# A minibinder against an SCP2 domain-containing protein

The target was an SCP2 domain-containing protein from Methanomassiliicoccales.

Target sequence: MTVRPQLEDTIAKFHKKVEKDAELKKELQGVTKKVNINLCTETYCFTLKDAKVEGFTEGLYDTSDIVIESDCQTVADLYSGKMKVMKAWALRKIRLKGSLEDVMKLRKFF

Starting binder: SDKEFVERFLRRLVKVLAKYEGDDEEELYPAFLPRIQDTIREVRKKTPPDSPESREAIRRALRQFVSRISILFRLLYGPAALEELERVAESV

Predicted complex (target, then binder):
Amino acid sequence: MTVRPQLEDTIAKFHKKVEKDAELKKELQGVTKKVNINLCTETYCFTLKDAKVEGFTEGLYDTSDIVIESDCQTVADLYSGKMKVMKAWALRKIRLKGSLEDVMKLRKFF
Amino acid sequence: SDKEFVERFLRRLVKVLAKYEGDDEEELYPAFLPRIQDTIREVRKKTPPDSPESREAIRRALRQFVSRISILFRLLYGPAALEELERVAESV
Repeated sequence: MTVRPQLEDTIAKFHKKVEKDAELKKELQGVTKKVNINLCTETYCFTLKDAKVEGFTEGLYDTSDIVIESDCQTVADLYSGKMKVMKAWALRKIRLKGSLEDVMKLRKFF
Repeated sequence: SDKEFVERFLRRLVKVLAKYEGDDEEELYPAFLPRIQDTIREVRKKTPPDSPESREAIRRALRQFVSRISILFRLLYGPAALEELERVAESV
């Protein structure tokens, strides 16, 4: 089981939102943040730069501004609707690390 | 009692969460209960048993617990949803 297609779809939807929302695009101009996604059996990273997701690939940066920790089953359940984010957090199945300022830059991916 | 206090707090908390996530309170309550119990257990290790200090420390810890949730809740549902969650913290 892999969640890469779901992550890629989320990224594509984000890019479409940015194209239609000039205020969002302006808000993210001049912002460069590295994101690691550690799902135990799958790892991904990308860079958010000037309102664009760049370099989405398997692996993790040595250091990043934002870390999303979970597992593939939890993420699959979140995408299918079997699980909700607050329940996953309560059960310690998802963790989000980073400064509040940096994390809030990801709000449009949700 | 502490048990009754915790139950009222947790019921108020999960009611707000269920409203915005569309989840069932019956599913959220048992998911969150162990987190609250762990929080209280840690406070009780550090304070005199059955004391005003213990009760106040429990209230403070529960407000901090809501504060940690509020970061994720604001991210997901925005500032209006956050206001509802903050009222739960104020009730402690």

All structures were computed, and each substitution's effect was inferred from the predicted interface rather than measured.

## The first helix and a site on the third

The first variant put tyrosine in place of Glu21, on the binder's first helix, and predicted affinity was far lower. The glutamate had rested against the target's Lys84 and Met86 and hydrogen-bonded to the backbone of Val85 and Met86. With tyrosine, no reliable binding arrangement emerged, plausibly because a bulky ring cannot stand in for a carboxylate beside that backbone. The starting design remained the baseline, to be replaced only when a variant outperformed it.

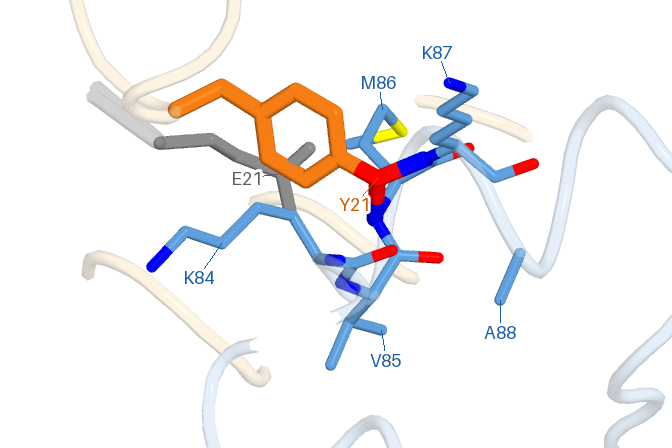
Tyrosine (new side chain, orange) in place of Glu21 (old side chain, gray), with target residues Lys84 to Ala88 in blue. Throughout, dashed lines are the polar contacts of just the one model drawn; the discussion ignores those that don't recur across predictions.

Tyrosine in place of Leu17, a turn earlier on the same helix, sent computed binding sharply down. The leucine had only grazed the target's Met86, yet the variant could not be placed with confidence. The site may have had too little room for an aromatic ring.

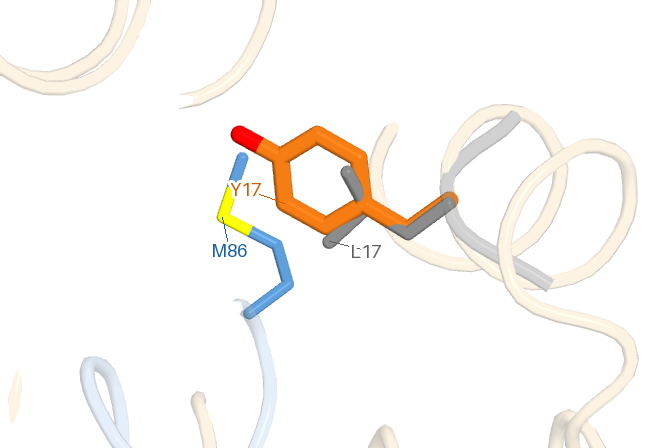
Tyrosine in place of Leu17, with the target's Met86.

Alanine in place of Ser67, on the third helix, underperformed in silico. Neither side chain kept a consistent contact with the target, so the interface offered no explanation.

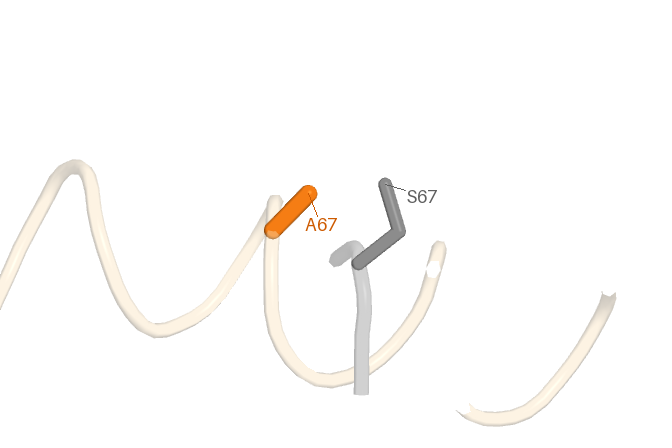
Alanine in place of Ser67, with no target residue near enough to show.

## Polar and nonpolar contacts across the helices

The next variant combined serine in place of Glu27 on the second helix with tyrosine in place of Leu72 and aspartate in place of Leu75 on the third. Predicted affinity was essentially unchanged. A salt bridge to the target's Lys87 became a hydrogen bond from Ser27, while Tyr72 kept the target's Val85 and Met86 but lost Trp89, which the binder's Arg68 now touched.

Leu75 had lain against the target's Val103, Met104, Arg107 and Phe110. Aspartate instead formed salt bridges with Arg107 and Lys108, while approaching the like charge of the target's Asp21. New ion pairs may have offset lost packing, but the individual effects could not be separated, and none of these substitutions was kept.

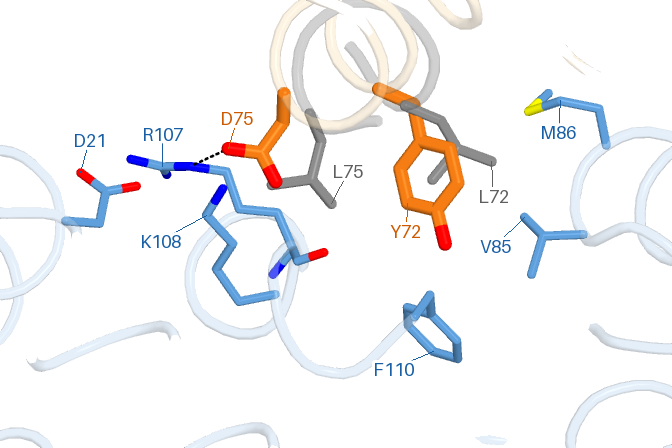
Aspartate in place of Leu75 and tyrosine in place of Leu72, with the old binder superposed on the new pose and the target's Asp21, Val85, Met86, Arg107, Lys108 and Phe110 shown.

With phenylalanine in place of Arg35, on the second helix, computed binding went down. The arginine had hydrogen-bonded to the backbone of the target's Trp89 and Ala90 and leaned on both, as well as on the similarly charged Arg92. Phenylalanine touched only Arg92, and the binder's Phe32 also lost Trp89. Relief from charge repulsion apparently did not repay the lost bonds and packing.

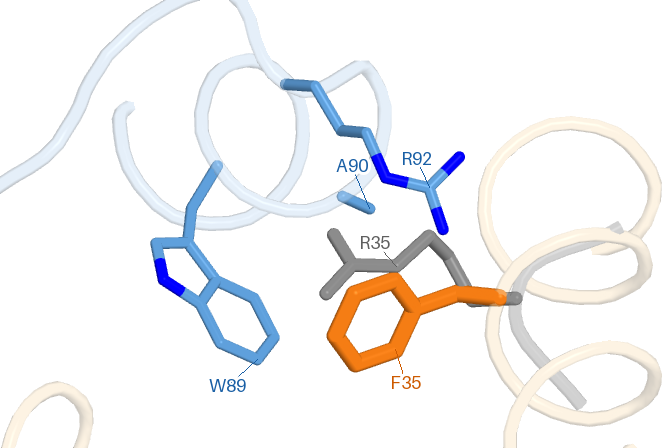
Phenylalanine in place of Arg35, with the target's Trp89, Ala90 and Arg92.

Aspartate in place of Glu21, valine in place of Ile58 and glutamate in place of Leu76 were together expected to hurt severely. On the third helix, Ile58 had made no lasting target contact, whereas Leu76 had covered the target's Val85 and Phe110. The variant gave no trustworthy pose. A shorter reach at position 21 or a charge against nonpolar surface could have been responsible.

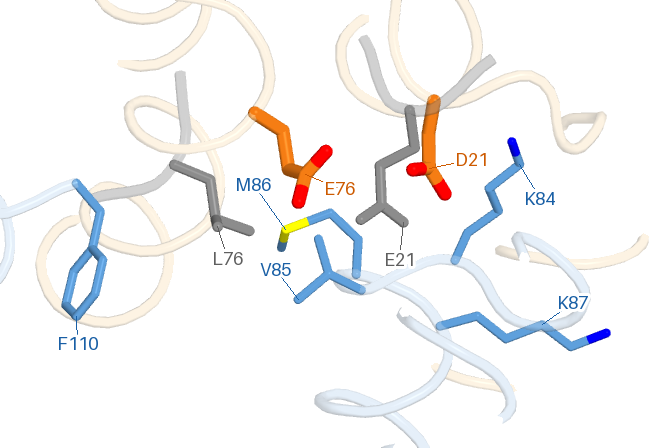
Aspartate in place of Glu21 and glutamate in place of Leu76, with the target's Lys84 to Lys87 and Phe110.

Lysine in place of Arg35 underperformed by a wide margin in silico, and its complex was too uncertain to interpret. Since positive charge was preserved, arginine's contribution probably depended on how its flat, branched end group met the target backbone at Trp89 and Ala90.

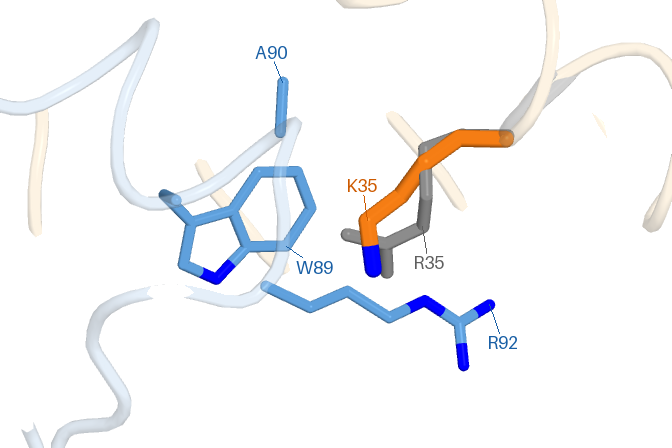
Lysine in place of Arg35, overlaid on the earlier design's pose, with the target's Trp89, Ala90 and Arg92.

Predicted affinity was lower with glutamine in place of Glu21. The amide preserved the packing against the target's Lys84 and Met86 and the hydrogen bonds to the backbone of Val85 and Met86, so the contacts did not account for the decline. A charged carboxylate generally accepts stronger hydrogen bonds, and may also have better suited a segment flanked by lysines.

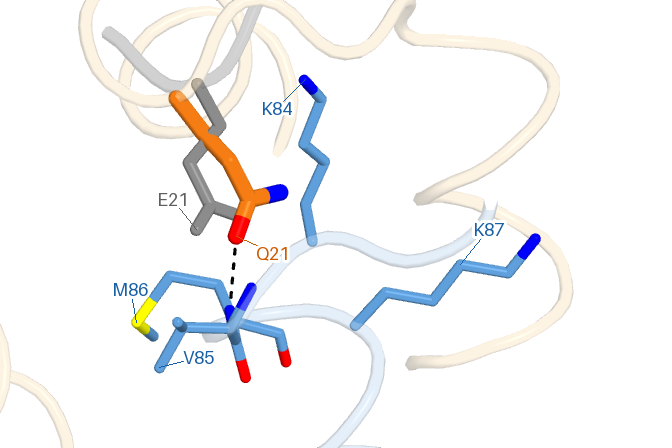
Glutamine in place of Glu21, with the target's Lys84 to Lys87.

## The rim and the nonpolar patch

Glutamate in place of Pro34, on the second helix, outperformed the baseline in silico. Neither residue engaged the target consistently, and the neighboring Arg35 even stopped packing against the target's Ala90. Proline lacks the backbone hydrogen needed for regular helical bonding, so the benefit may have come from a better-formed helix. This variant became the baseline.

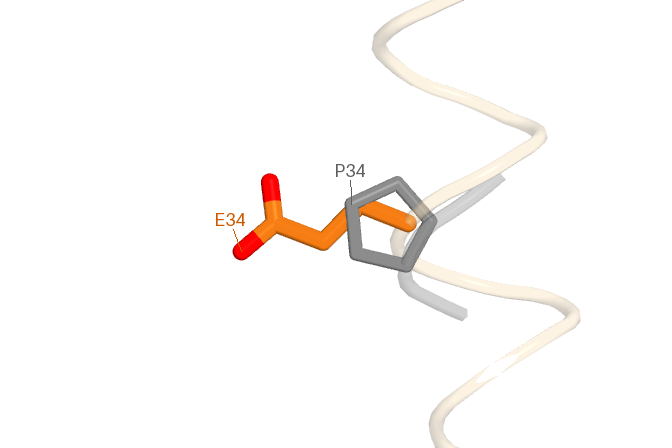
Glutamate in place of Pro34, with no target residue within drawing range.

On the third helix, glutamate in place of Ile71, histidine in place of Leu72 and phenylalanine in place of Leu75 brought computed binding far down. Glu71 still met the target's Leu100. However, Leu72 had nestled among the target's Val85, Met86 and Trp89, and histidine merely brushed Met86 and Leu96. Phe75 retained the target's Met104 and Arg107 without Val103 or Phe110, and the binder's Phe73 lost Met86. Weaker nonpolar packing was a likely cause, though no single substitution could be blamed.

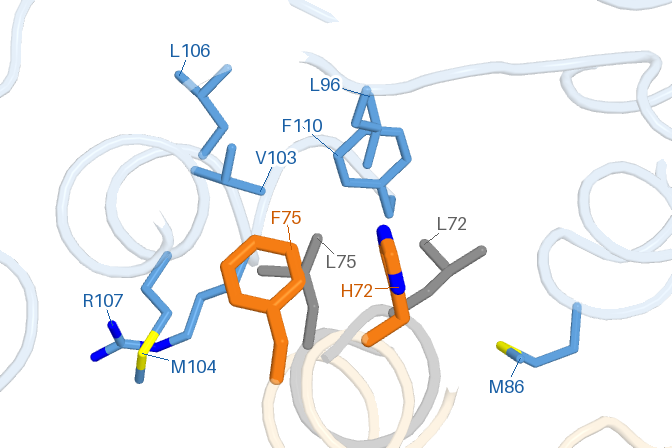
Phenylalanine in place of Leu75 and histidine in place of Leu72, with target residues including Met86, Leu96, Met104 and Arg107.

Alanine in place of Ser67, now tried with Glu34 present, was expected to hurt greatly. Position 67 again made no stable contact, but the binder's Leu75 parted from the target's Val103 and Met104. The serine may have influenced indirectly how the third helix sat.

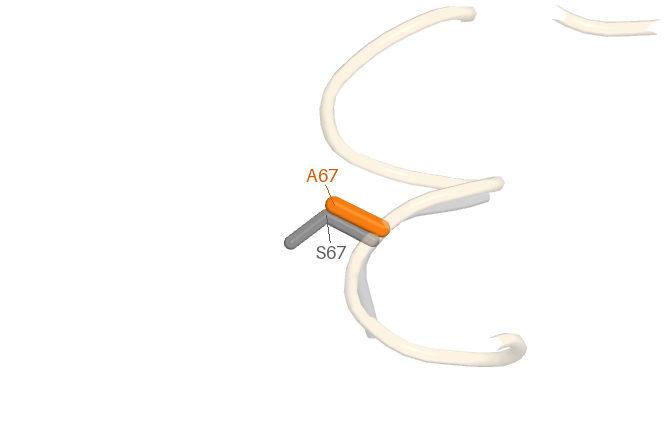
Alanine in place of Ser67, with the old binder superposed on the new pose and no target residue close enough to appear.

Valine in place of Leu28, on the second helix, left computed binding about level. The shorter side chain gave up leucine's contact with the target's Lys87, suggesting that this packing contributed little. The baseline kept its leucine.

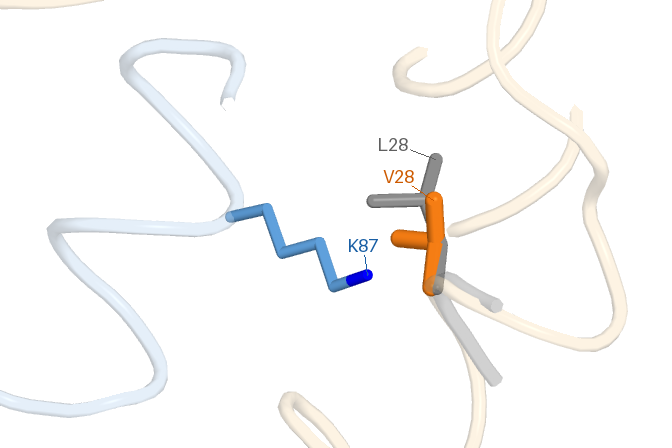
Valine in place of Leu28, with the target's Lys87.

A variant with aspartate in place of Glu21, leucine in place of Ile40 and glutamate in place of Leu76 had much lower predicted affinity. Asp21 still touched the target's Lys84 but lost both the packing and the backbone hydrogen bond at Met86. Leu76 had by now spanned the target's Val85, Met86 and Phe110, of which glutamate kept only Val85, and the adjacent Leu75 lost Val103 and Met104. Position 40, on the second helix, had no regular target partner in either form. The changes at 21 and 76 were thus the likelier causes, although neither was isolated.

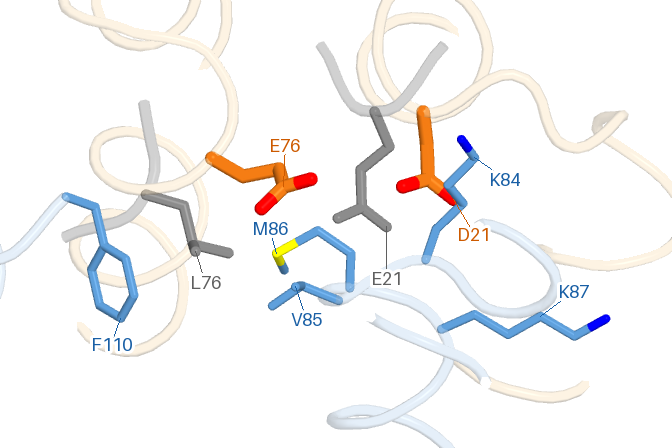
Aspartate in place of Glu21 and glutamate in place of Leu76, shown with target residues Lys84 to Lys87 and Phe110.

## Around the target's Val85 to Arg92

Asparagine in place of Arg35, glutamine in place of Thr39 and leucine in place of Ile69 were jointly expected to help. Asn35 exchanged arginine's hydrogen bond to the target's Trp89 backbone for one to the backbone of Ala90, against which it also packed. Its own backbone bonded to the target's Arg92, which no longer faced a positive charge at this position.

Position 39, a turn along the second helix, still had no persistent contact. On the third helix, Leu69 covered the target's Met86 and Trp89 as isoleucine had, and Arg74 picked up the target's Met104. Hydrogen bonding without repulsion was a plausible source of the gain, but the credit belonged to the set, and all three substitutions entered the baseline.

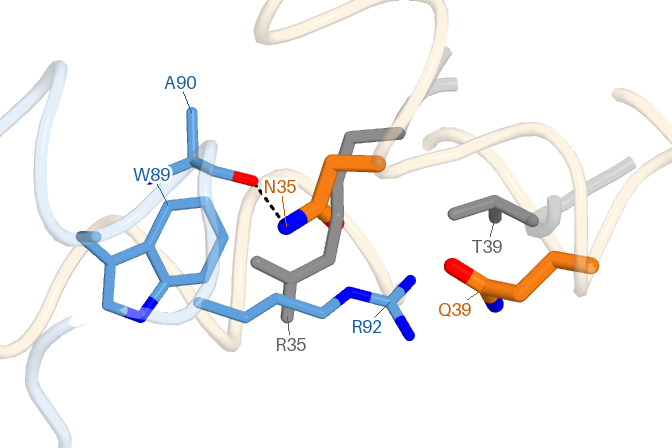
Asparagine in place of Arg35 and glutamine in place of Thr39, with the target's Trp89, Ala90 and Arg92.

Glutamine in place of Leu76 drove computed binding steeply down. It remained against the target's Val85 and Phe110 but lost Met86, and the bond from the binder's Asn35 backbone to the target's Arg92 disappeared. Even an uncharged polar group seemed poorly suited to this nonpolar patch.

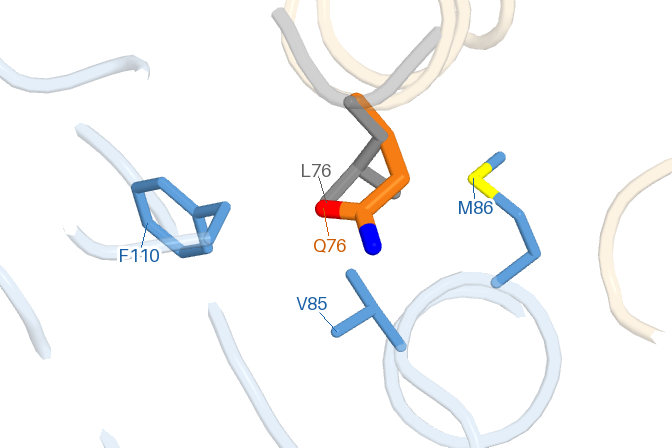
Glutamine in place of Leu76, with the target's Val85, Met86 and Phe110.

With lysine in place of Leu69, predicted affinity was far lower. Leucine had sat against the target's Met86 and Trp89, whereas the variant had no dependable docked structure. Burying a charged amine there would presumably have cost its hydration without supplying a partner.

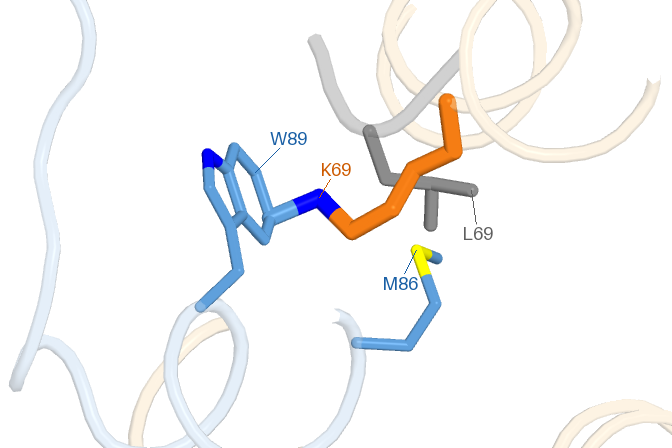
Lysine in place of Leu69, with the target's Met86 and Trp89.

With methionine in place of Leu69, computed binding went up. Its target partners were still Met86 and Trp89, but the binder's Leu17 now settled against Met86 and Glu21 regained its hydrogen bond to the Val85 backbone. A flexible, nonpolar chain may have fitted the site more comfortably and let the first helix seat better. Met69 was carried into the baseline.

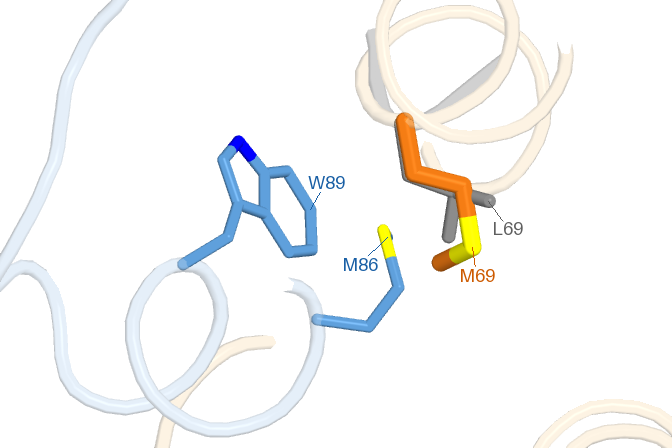
Methionine in place of Leu69, with the target's Met86 and Trp89.

Glutamine in place of Leu76, repeated on this baseline, underperformed heavily in silico. It held the target's Val85 but neither Met86 nor Phe110, and the binder moved. Its Ile71 left the target's Leu100 for Val103, Leu106 and Arg107, while its Asp23 lost the target's Lys84 and its Asn35 lost the bond to Arg92. Leu76 therefore appeared to help fix the position of the whole binder.

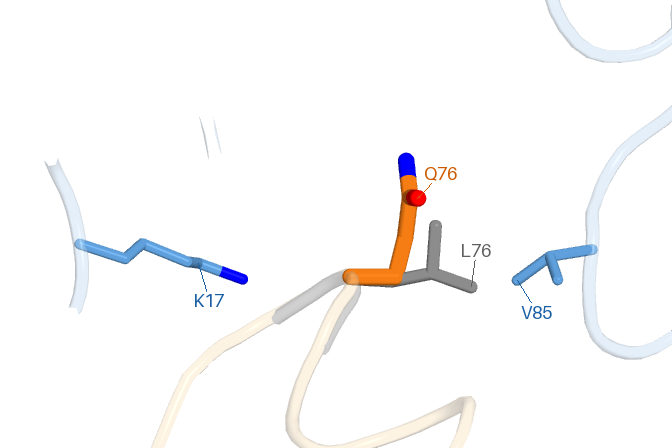
Glutamine in place of Leu76, with the old binder superposed on the new pose and the target's Lys17 and Val85 shown.

Tyrosine in place of Leu17 was also revisited, and was expected to hurt substantially. The ring touched the target's Met86, as leucine had, but the binder's Glu21 lost its packing there and its hydrogen bonds to the backbone of Val85 and Met86. The extra bulk probably pushed the glutamate away, which would also fit the earlier result with this substitution.

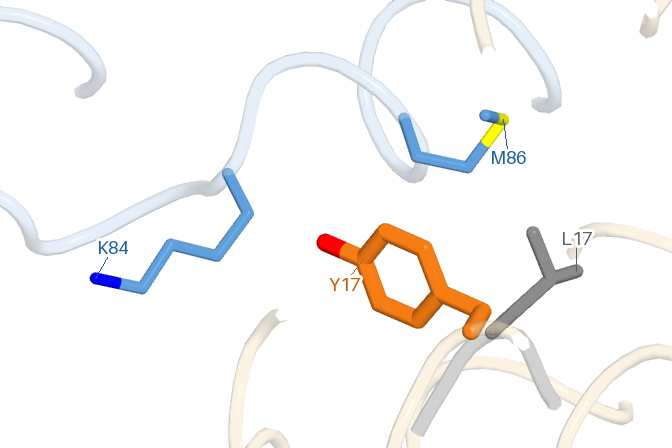
Tyrosine in place of Leu17, with the target's Lys84 and Met86.

## The interface as a whole

The best design carried glutamate in place of Pro34, asparagine in place of Arg35, glutamine in place of Thr39 and methionine in place of Ile69. Its interface was modelled with confidence, and its predicted affinity was far higher than that of the starting binder.

Final binder: SDKEFVERFLRRLVKVLAKYEGDDEEELYPAFLENIQDQIREVRKKTPPDSPESREAIRRALRQFVSRMSILFRLLYGPAALEELERVAESV

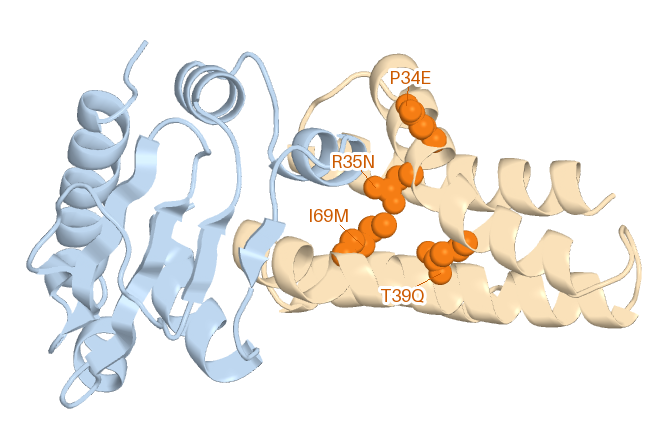
The final complex, with the target in pale blue, the binder in pale orange and the side chains that differ from the start as orange spheres.

The predictions favored a nonpolar face against the target's Val85, Met86, Trp89 and Phe110, supplied by the binder's Phe32, Phe65, Met69, Leu72, Phe73, Leu75 and Leu76. Methionine did best at 69 and leucine at 76, while the polar and charged replacements tried at either were strongly disfavored. Position 75 looked more adaptable, since aspartate paired with nearby basic residues in a combination with no net cost.

They also favored hydrogen bonds to the target's backbone. Binder position 21 appeared to need both the length and the charge of glutamate, with leucine rather than bulky tyrosine beside it at 17. At 35, the best design used a neutral asparagine, tested only alongside other changes, whereas phenylalanine and lysine were choices to avoid. Salt bridges from the binder's Glu27 and Asp38 to the target's Lys87 and Arg92 completed the rim, though their separate worth was untested. Away from direct contact, the predictions favored glutamate over proline at binder position 34 and serine over alanine at 67.